The starting design is a nanobody of 121 residues, set against bacterial 2-amino-4-hydroxy-6-hydroxymethyldihydropteridine pyrophosphokinase. All structures and effects on binding described here are computed rather than measured.

Target sequence: MLVHLGLGSNLGNRQAFLNQACSKLSAATLQNFRSSEIYESEPLLKMKQPNYFNQVVCGWTELTPLELLKKCQQIETQLGRVRKEHWGSRKIDLDILSYGKDIVDTERIKIPHPEMEKRSFVLLPLLELSPDWVHPKSGKSIQILWENWLKTNNEELPLVLNP

Starting nanobody: QVQLVESGGGLVQAGGSLRLSCAASGFTSDINRMAWYRQAPGKEREWVAAIRIFIGQTRYADSVKGRFTISRDNAKNTVYLQMNSLKPEDTAVYYCNVRAFPPGVPNQDYWGQGTQVTVSA

Computed backbone of the complex, before any changes:
Amino acid sequence: MLVHLGLGSNLGNRQAFLNQACSKLSAATLQNFRSSEIYESEPLLKMKQPNYFNQVVCGWTELTPLELLKKCQQIETQLGRVRKEHWGSRKIDLDILSYGKDIVDTERIKIPHPEMEKRSFVLLPLLELSPDWVHPKSGKSIQILWENWLKTNNEELPLVLNP
Amino acid sequence: QVQLVESGGGLVQAGGSLRLSCAASGFTSDINRMAWYRQAPGKEREWVAAIRIFIGQTRYADSVKGRFTISRDNAKNTVYLQMNSLKPEDTAVYYCNVRAFPPGVPNQDYWGQGTQVTVSA
């Protein structure tokens, strides 16, 4: 199953944590691994935190959605995730964005990620990585989701780290 | 077969202007980013400007901000570099760079052969 994950870090050596997460994912979890560029953005809700580095990755997995979630959580723990608040600073955060065209809505897991359409730091790298991606619930292309975000938001856009 | 063709280089007096073009062809995957780099004799190649194709975001090296403008033709895989207020230190070979995201393989960088820009005092 082709999956997309969102990666984020705003604590410590942010690029190193993203690179380590990518290495762990590509080595054992995702086949045909691909990654977007890294983008820098302000934290959610304008909290007083360091800016985030964000990246989207994709690859093929034989893991079920729940097994994939557990693997993402294991990687977060291995890299020393620190969670002081619901929206607090993080060494690394791995979110499942999509799992093929599946719609999963359980107490433990929601796929596609319910907030992805509101997050420029997800939409931009996803558009870059998979420009033909279509949201399985709404049927909207990633291009349309990005255009809609631009129409409804006046926030500063994430900036690519290495232009 | 992937091909990058730069054009528009030449000799110009300081304070003058040039417009470089880079036409990209032969790509089987979406082009993600187009950029200009330059290399002066005896120096390392340095980044000048970039454009992210899908979102239109542009970025510039500090040494060229306000003088150079990167743009693209929406109907073509062609990028331009408008260079105004040229200085002798802008003298270099200018290279087009394309980054593509092919399915199932690492992201790929492609380079053109370069076009000479010479700015005389």

Residues are numbered sequentially along each chain, not by an antibody scheme. The binder's CDR1 lies beside target E128 and P131, and its R33 reaches P163, the target's last residue. CDR2 rests F54 and I55 on a hydrophobic patch around target L124 and L127, and hydrogen-bonds to the target's C-terminal backbone. In CDR3, R99 pairs with target E37, and F101 lies against target E128 and L129. Each variant is made from, and compared with, the best design so far, called the parent.

## Variant 1: I55→F and R99→L

Binder I55 sits against target L124 and W146, while R99 forms a salt bridge with target E37. The predicted call on I55→F with R99→L: far worse. No reliable pose emerges, and the parent stays. Leucine cannot keep the salt bridge and phenylalanine may crowd the patch, but their effects cannot be separated.

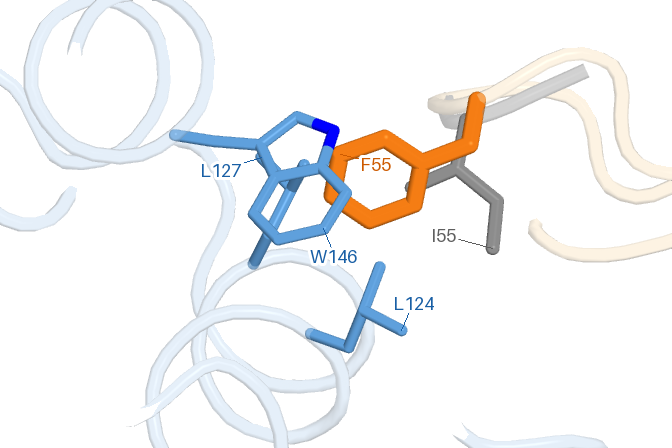
I55→F laid onto the parent's pose, with the old side chain in gray, the new one in orange, and target L124, L127 and W146 in blue. Only one of the repeated predictions is pictured each time, with dashes for its possible hydrogen bonds; a bond that most other predictions lack is treated as absent in the text.

## Variant 2: P106→G

Binder P106, in CDR3, has no persistent target contact. Predicted affinity following P106→G turns out essentially unchanged, so the change is not kept. Glycine finds no lasting partner either, suggesting that extra flexibility offers this loop little.

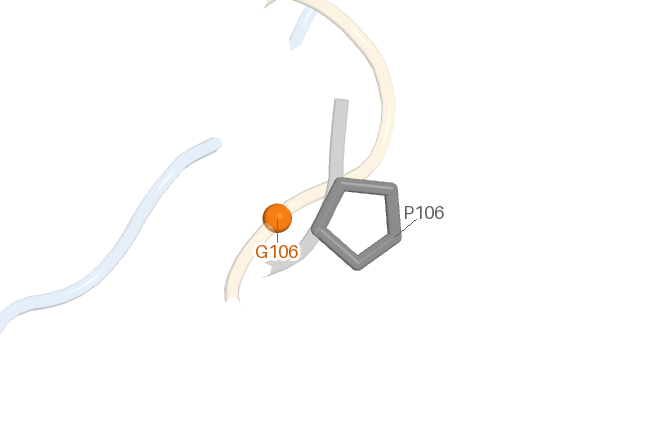
P106→G, with no target residue near enough to be drawn.

## Variant 3: N32→H

Binder N32 rests on target E128 and hydrogen-bonds to its backbone. In the prediction, the N32→H variant seems to bind about as strongly as the parent, which is retained. Histidine also hydrogen-bonds to E128 and touches target E37, apparently an even exchange of polar side chains.

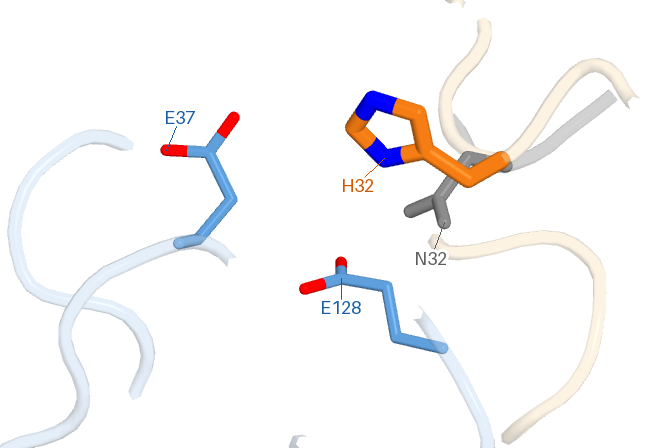
Binder N32→H beside target E37 and E128.

## Variant 4: G104→S and V105→G

Binder G104 and V105 only graze target R34. As modelled, G104→S with V105→G likely leaves complex formation unaffected, and neither is kept. S104 has no stable contact and G105 still grazes R34, so little seems to be at stake.

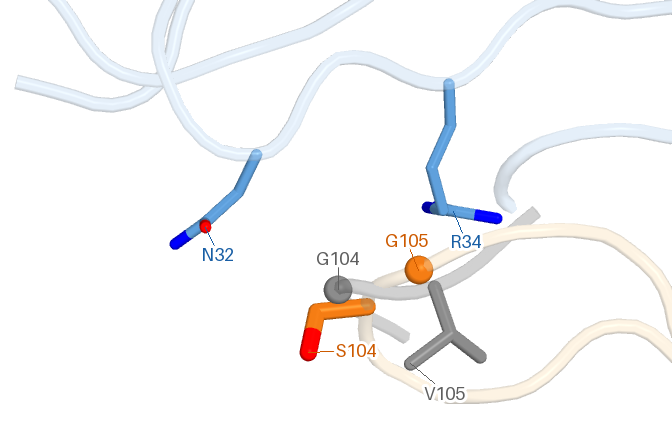
G104→S and V105→G near target N32 and R34.

## Variant 5: R33→Y and F54→Y

Binder R33 hydrogen-bonds to the backbone of target P163, and F54 lies on target L127 and P131. One would expect the variant with R33→Y and F54→Y to bind more weakly than the parent, and it is dropped. Y33 merely brushes P163, Y54 meets target L127 and E128, and binder R52 loses its salt bridge to E128. The missing polar contacts may explain the loss, though neither change is isolated.

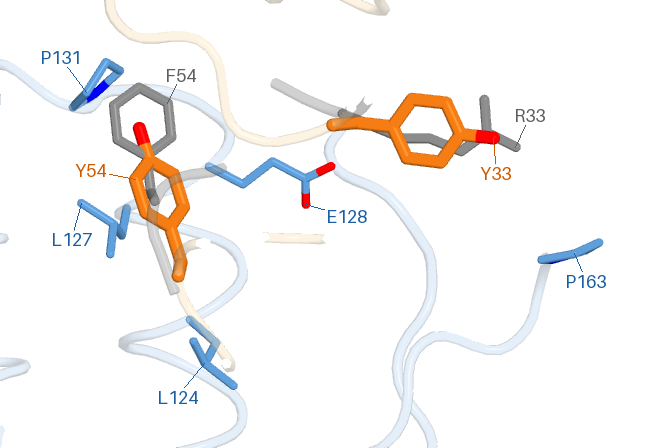
F54→Y and R33→Y with target L124, L127, E128, P131 and P163.

## Variant 6: R33→W and R99→Y

These binder arginines hold the backbone of target P163 and the side chain of target E37, respectively. Predicted binding after R33→W and R99→Y deteriorates sharply, and the parent stands. The complex has no dependable pose. Bulky neutral rings are plausibly poor substitutes for positive charges beside this acidic surface.

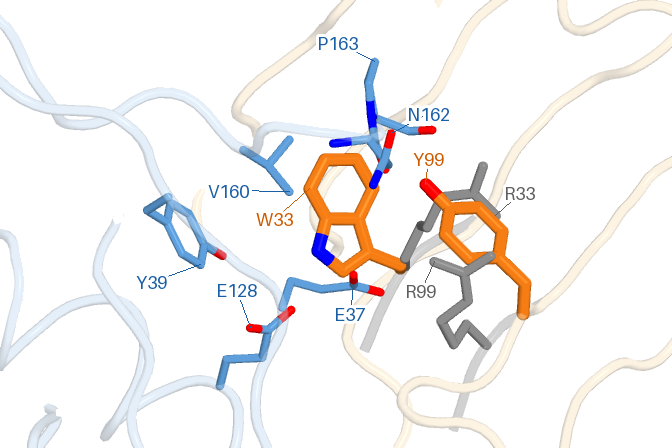
R99→Y and R33→W laid onto the parent's pose, with target E37, Y39, E128, V160, N162 and P163.

## Variant 7: R33→K

Here only binder R33, the hydrogen-bond partner of target P163, is replaced. The computed call on R33→K: far worse. No pose can be trusted, and arginine stays. Since lysine keeps the charge, the position probably depends on the reach and hydrogen-bonding geometry of the guanidinium group.

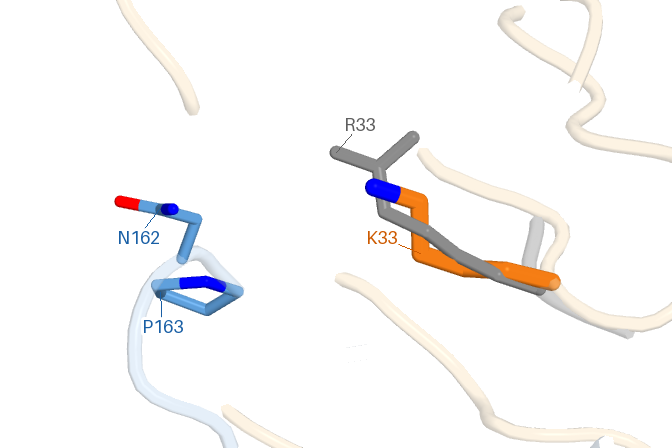
R33→K beside target N162 and P163.

## Variant 8: R52→H and F101→H

Binder R52 forms salt bridges with target E37 and E128, touches V160 and bonds to the N162 backbone. Binder F101 covers target E128 and L129. Predicted affinity following R52→H and F101→H turns out higher, making this variant the parent.

H52 lies against target V160 and P163 and bonds to the P163 backbone. H101 preserves the ring packing while adding hydrogen bonds to target E128 and the S35 backbone, and binder N32 gains bonds to both glutamates. This network may outweigh the lost salt bridges, although the credit belongs to the pair.

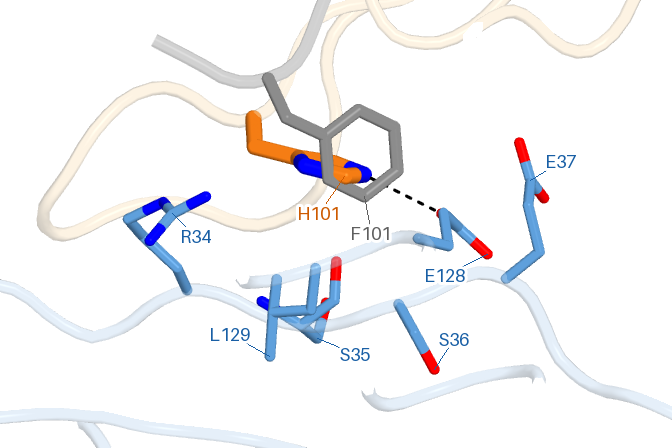
F101→H among target R34, S35, S36, E37, E128 and L129.

## Variant 9: N107→Q

Binder N107 hydrogen-bonds to the backbone of target S35. It seems from the prediction that the N107→Q variant binds more strongly than the parent, and the change is carried forward. Glutamine itself makes no lasting contact. Binder H52 gains contact with target E37, and Q57 with target P158 and L159, while binder N32 loses its bonds to the glutamates. These mixed shifts do not clearly explain the gain.

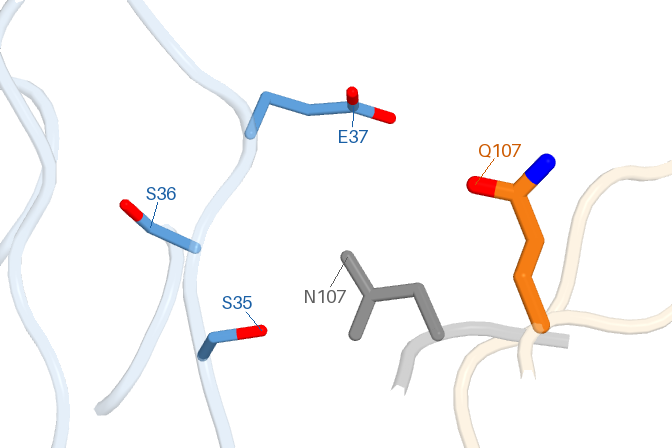
N107→Q near target S35, S36 and E37.

## Variant 10: N32→H and I55→V

Binder N32 now only brushes target E128, while I55 nestles among target Y39, L124, L127 and E128. As computed, N32→H with I55→V likely leaves complex formation unaffected, so the parent remains. The smaller valine keeps only Y39 and L124, whereas H32 bonds to target E37 and leans on E128. A gain at one position may offset a loss at the other.

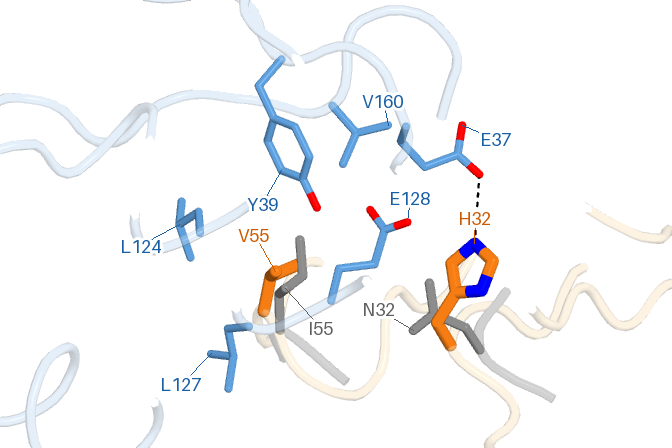
Binder I55→V and N32→H with target E37, Y39, L124, L127, E128 and V160.

## Variant 11: I55→L and R59→Q

Binder I55 occupies the patch around target Y39 and L124. Binder R59 lies along target L159 and P163 and bonds to the V160 backbone. One would expect the variant with I55→L and R59→Q to bind far more weakly than the parent. It has no reliable pose and is discarded. Leucine's different branching, glutamine's shorter neutral side chain, or both could be responsible.

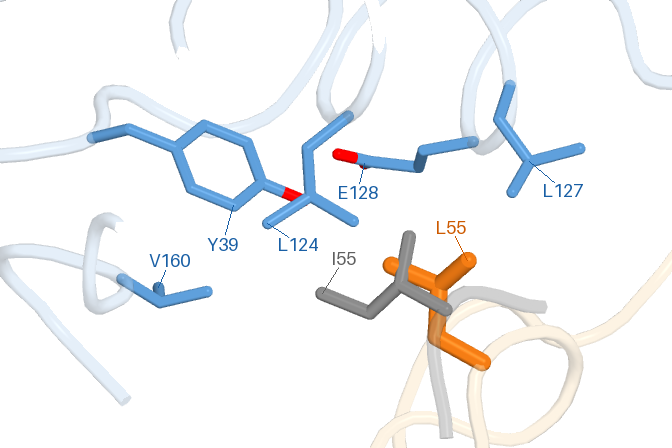
I55→L with target Y39, L124, L127, E128 and V160.

## Variant 12: F54→H and G104→R

Binder F54 rests on target E128, and G104 shares a backbone hydrogen bond with target F33. Modelled binding after F54→H and G104→R remains comparable, and neither is adopted. H54 touches target E128 and P131, while R104 trades the backbone bond for packing against target N32. The gains and losses appear to balance.

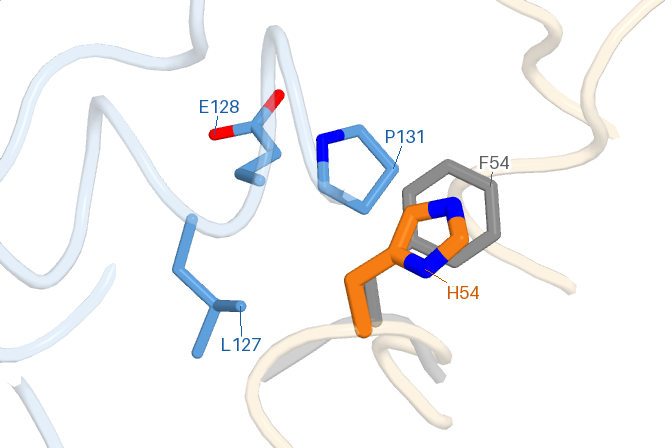
F54→H beside target L127, E128 and P131.

## Variant 13: P106→G

In the current parent, binder P106 still lacks a stable target contact. The predicted call on P106→G: no difference. Proline is retained. Glycine skims target F33, R34 and S35, perhaps too lightly to matter, and new contacts at binder H101 come with losses at R59 and P103.

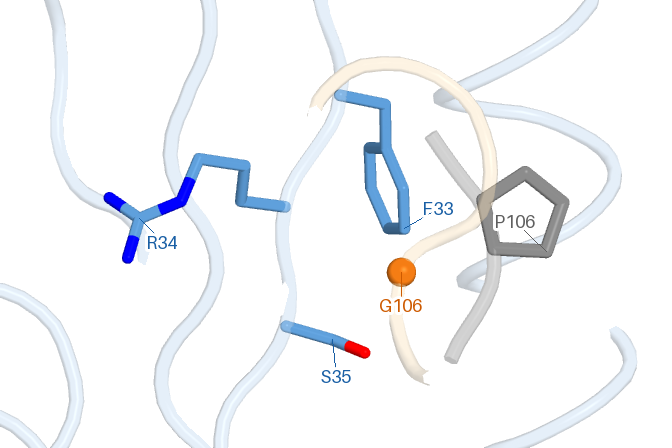
P106→G near target F33, R34 and S35, with the parent laid onto the new pose.

## Variant 14: I55→V

Binder I55, in contact with target Y39, L124, L127 and E128, is now shortened on its own. Predicted affinity following I55→V turns out much lower, so isoleucine stays. Valine again loses L127 and E128, suggesting that it underfills the patch. Its tolerance in variant 10 points to compensation by the binder's H32.

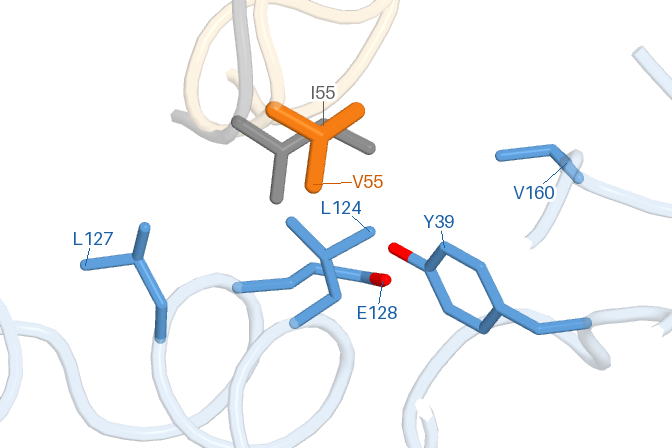
I55→V among target Y39, L124, L127, E128 and V160.

## Variant 15: F54→Y and P102→V

Binder F54 lies on target E128, and P102 has no consistent partner. As modelled, the variant with F54→Y and P102→V seems to bind more strongly than the parent, and replaces it. Y54 spans target E128 and P131, V102 brushes target F33, and binder N32 recovers its bonds to target E37 and E128. Broader ring packing or a less constrained CDR3 could contribute. Tyrosine is evidently acceptable here, which hints that R33→Y was the liability in variant 5.

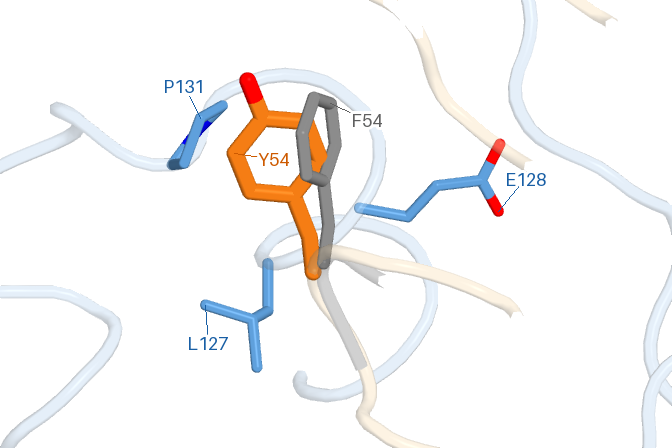
F54→Y beside target L127, E128 and P131.

## Variant 16: Q57→S

Binder Q57 bonds to the backbone of target P158 and touches L159. By prediction, Q57→S likely leaves complex formation unaffected, and glutamine is kept. Serine loses both contacts, while binder W47 gains a bond to the backbone of target P163. The Q57 contacts thus appear dispensable or readily replaced.

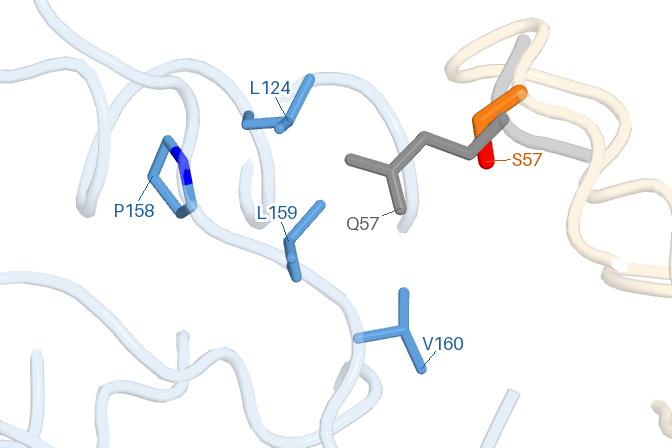
Q57→S with target L124, P158, L159 and V160.

## Variant 17: P106→G

Binder P106, still without a lasting contact, now sits in a loop carrying V102. One would expect the P106→G variant to bind more tightly than the parent, and the change is carried forward. G106 makes a backbone-to-backbone hydrogen bond with target F33, binder P103 meets target N32, and Q107 bonds to the backbone of target S36.

Glycine offers flexibility and the backbone NH that proline lacks. Because the same change is neutral in variants 2 and 13, its benefit probably depends on the changes of variant 15, most plausibly the nearby P102→V.

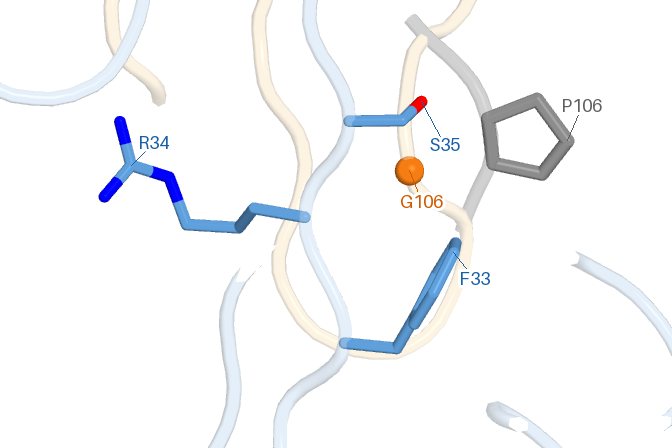
P106→G beside target F33, R34 and S35.

## Variant 18: Y54→F and R59→A

Binder Y54 covers target E128 and P131, while R59 bonds to the backbone of target V160 and touches P163. Predicted binding after Y54→F and R59→A deteriorates greatly, and both are rejected. The pose shifts: F54 moves onto target L124 and L127, A59 keeps only P163, and binder N32 loses both glutamates. Loss of an arginine anchor would also fit variant 11, but R59 is never changed alone.

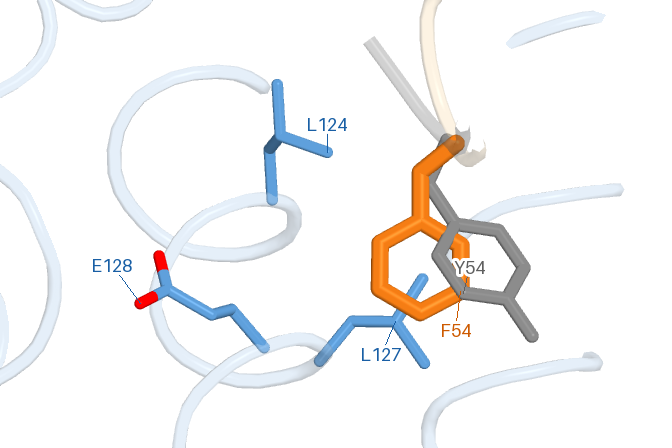
Y54→F with target L124, L127 and E128, the parent laid onto the new pose.

## The resulting design

The best design is variant 17, which carries R52→H, F54→Y, F101→H, P102→V, P106→G and N107→Q. It is predicted to bind far better than the starting nanobody, and its interface is modelled with confidence.

Final sequence: QVQLVESGGGLVQAGGSLRLSCAASGFTSDINRMAWYRQAPGKEREWVAAIHIYIGQTRYADSVKGRFTISRDNAKNTVYLQMNSLKPEDTAVYYCNVRAHVPGVGQQDYWGQGTQVTVSA

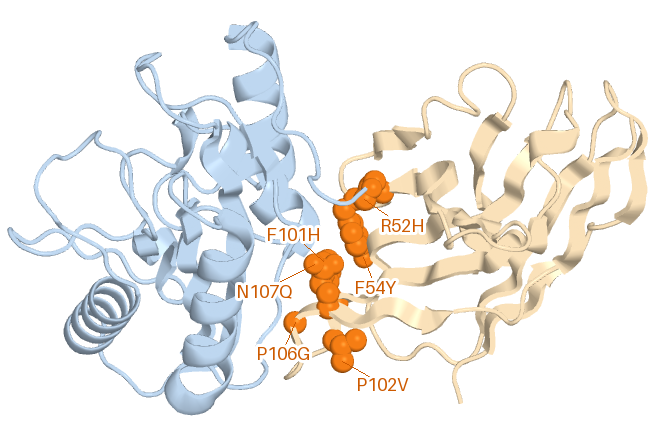
The whole final complex, with the target in pale blue, the binder in pale orange and the side chains that differ from the start as orange spheres.

At the target's C-terminal segment, the predictions favor long hydrogen-bond donors. Binder R33, R59 and R99 bond to the backbones of target P163, V160 and N162, respectively, and R99 also pairs with target E37. Every variant replacing one of these arginines fares worse, although only R33 is tested alone, and there even lysine falls far short.

Around target E128, the predictions favor side chains that both pack and hydrogen-bond, as binder N32 and H101 do. H101 is favored together with H52, whose ring does the same at target P163. Nearby, binder position 54 suits an aromatic ring over target E128 and P131, and position 55 suits isoleucine against target Y39 and L124. Along target residues 32 to 36, the preference is for a pliable CDR3, with G104 and G106 bonding to the backbone of target F33 and Q107 reaching that of target S36.

The changes to avoid, according to the predictions, are replacing the three arginines and shortening I55 without compensation. Glycine at binder position 106 should not be expected to help in every setting, since it is favored only once Y54 and V102 are in place.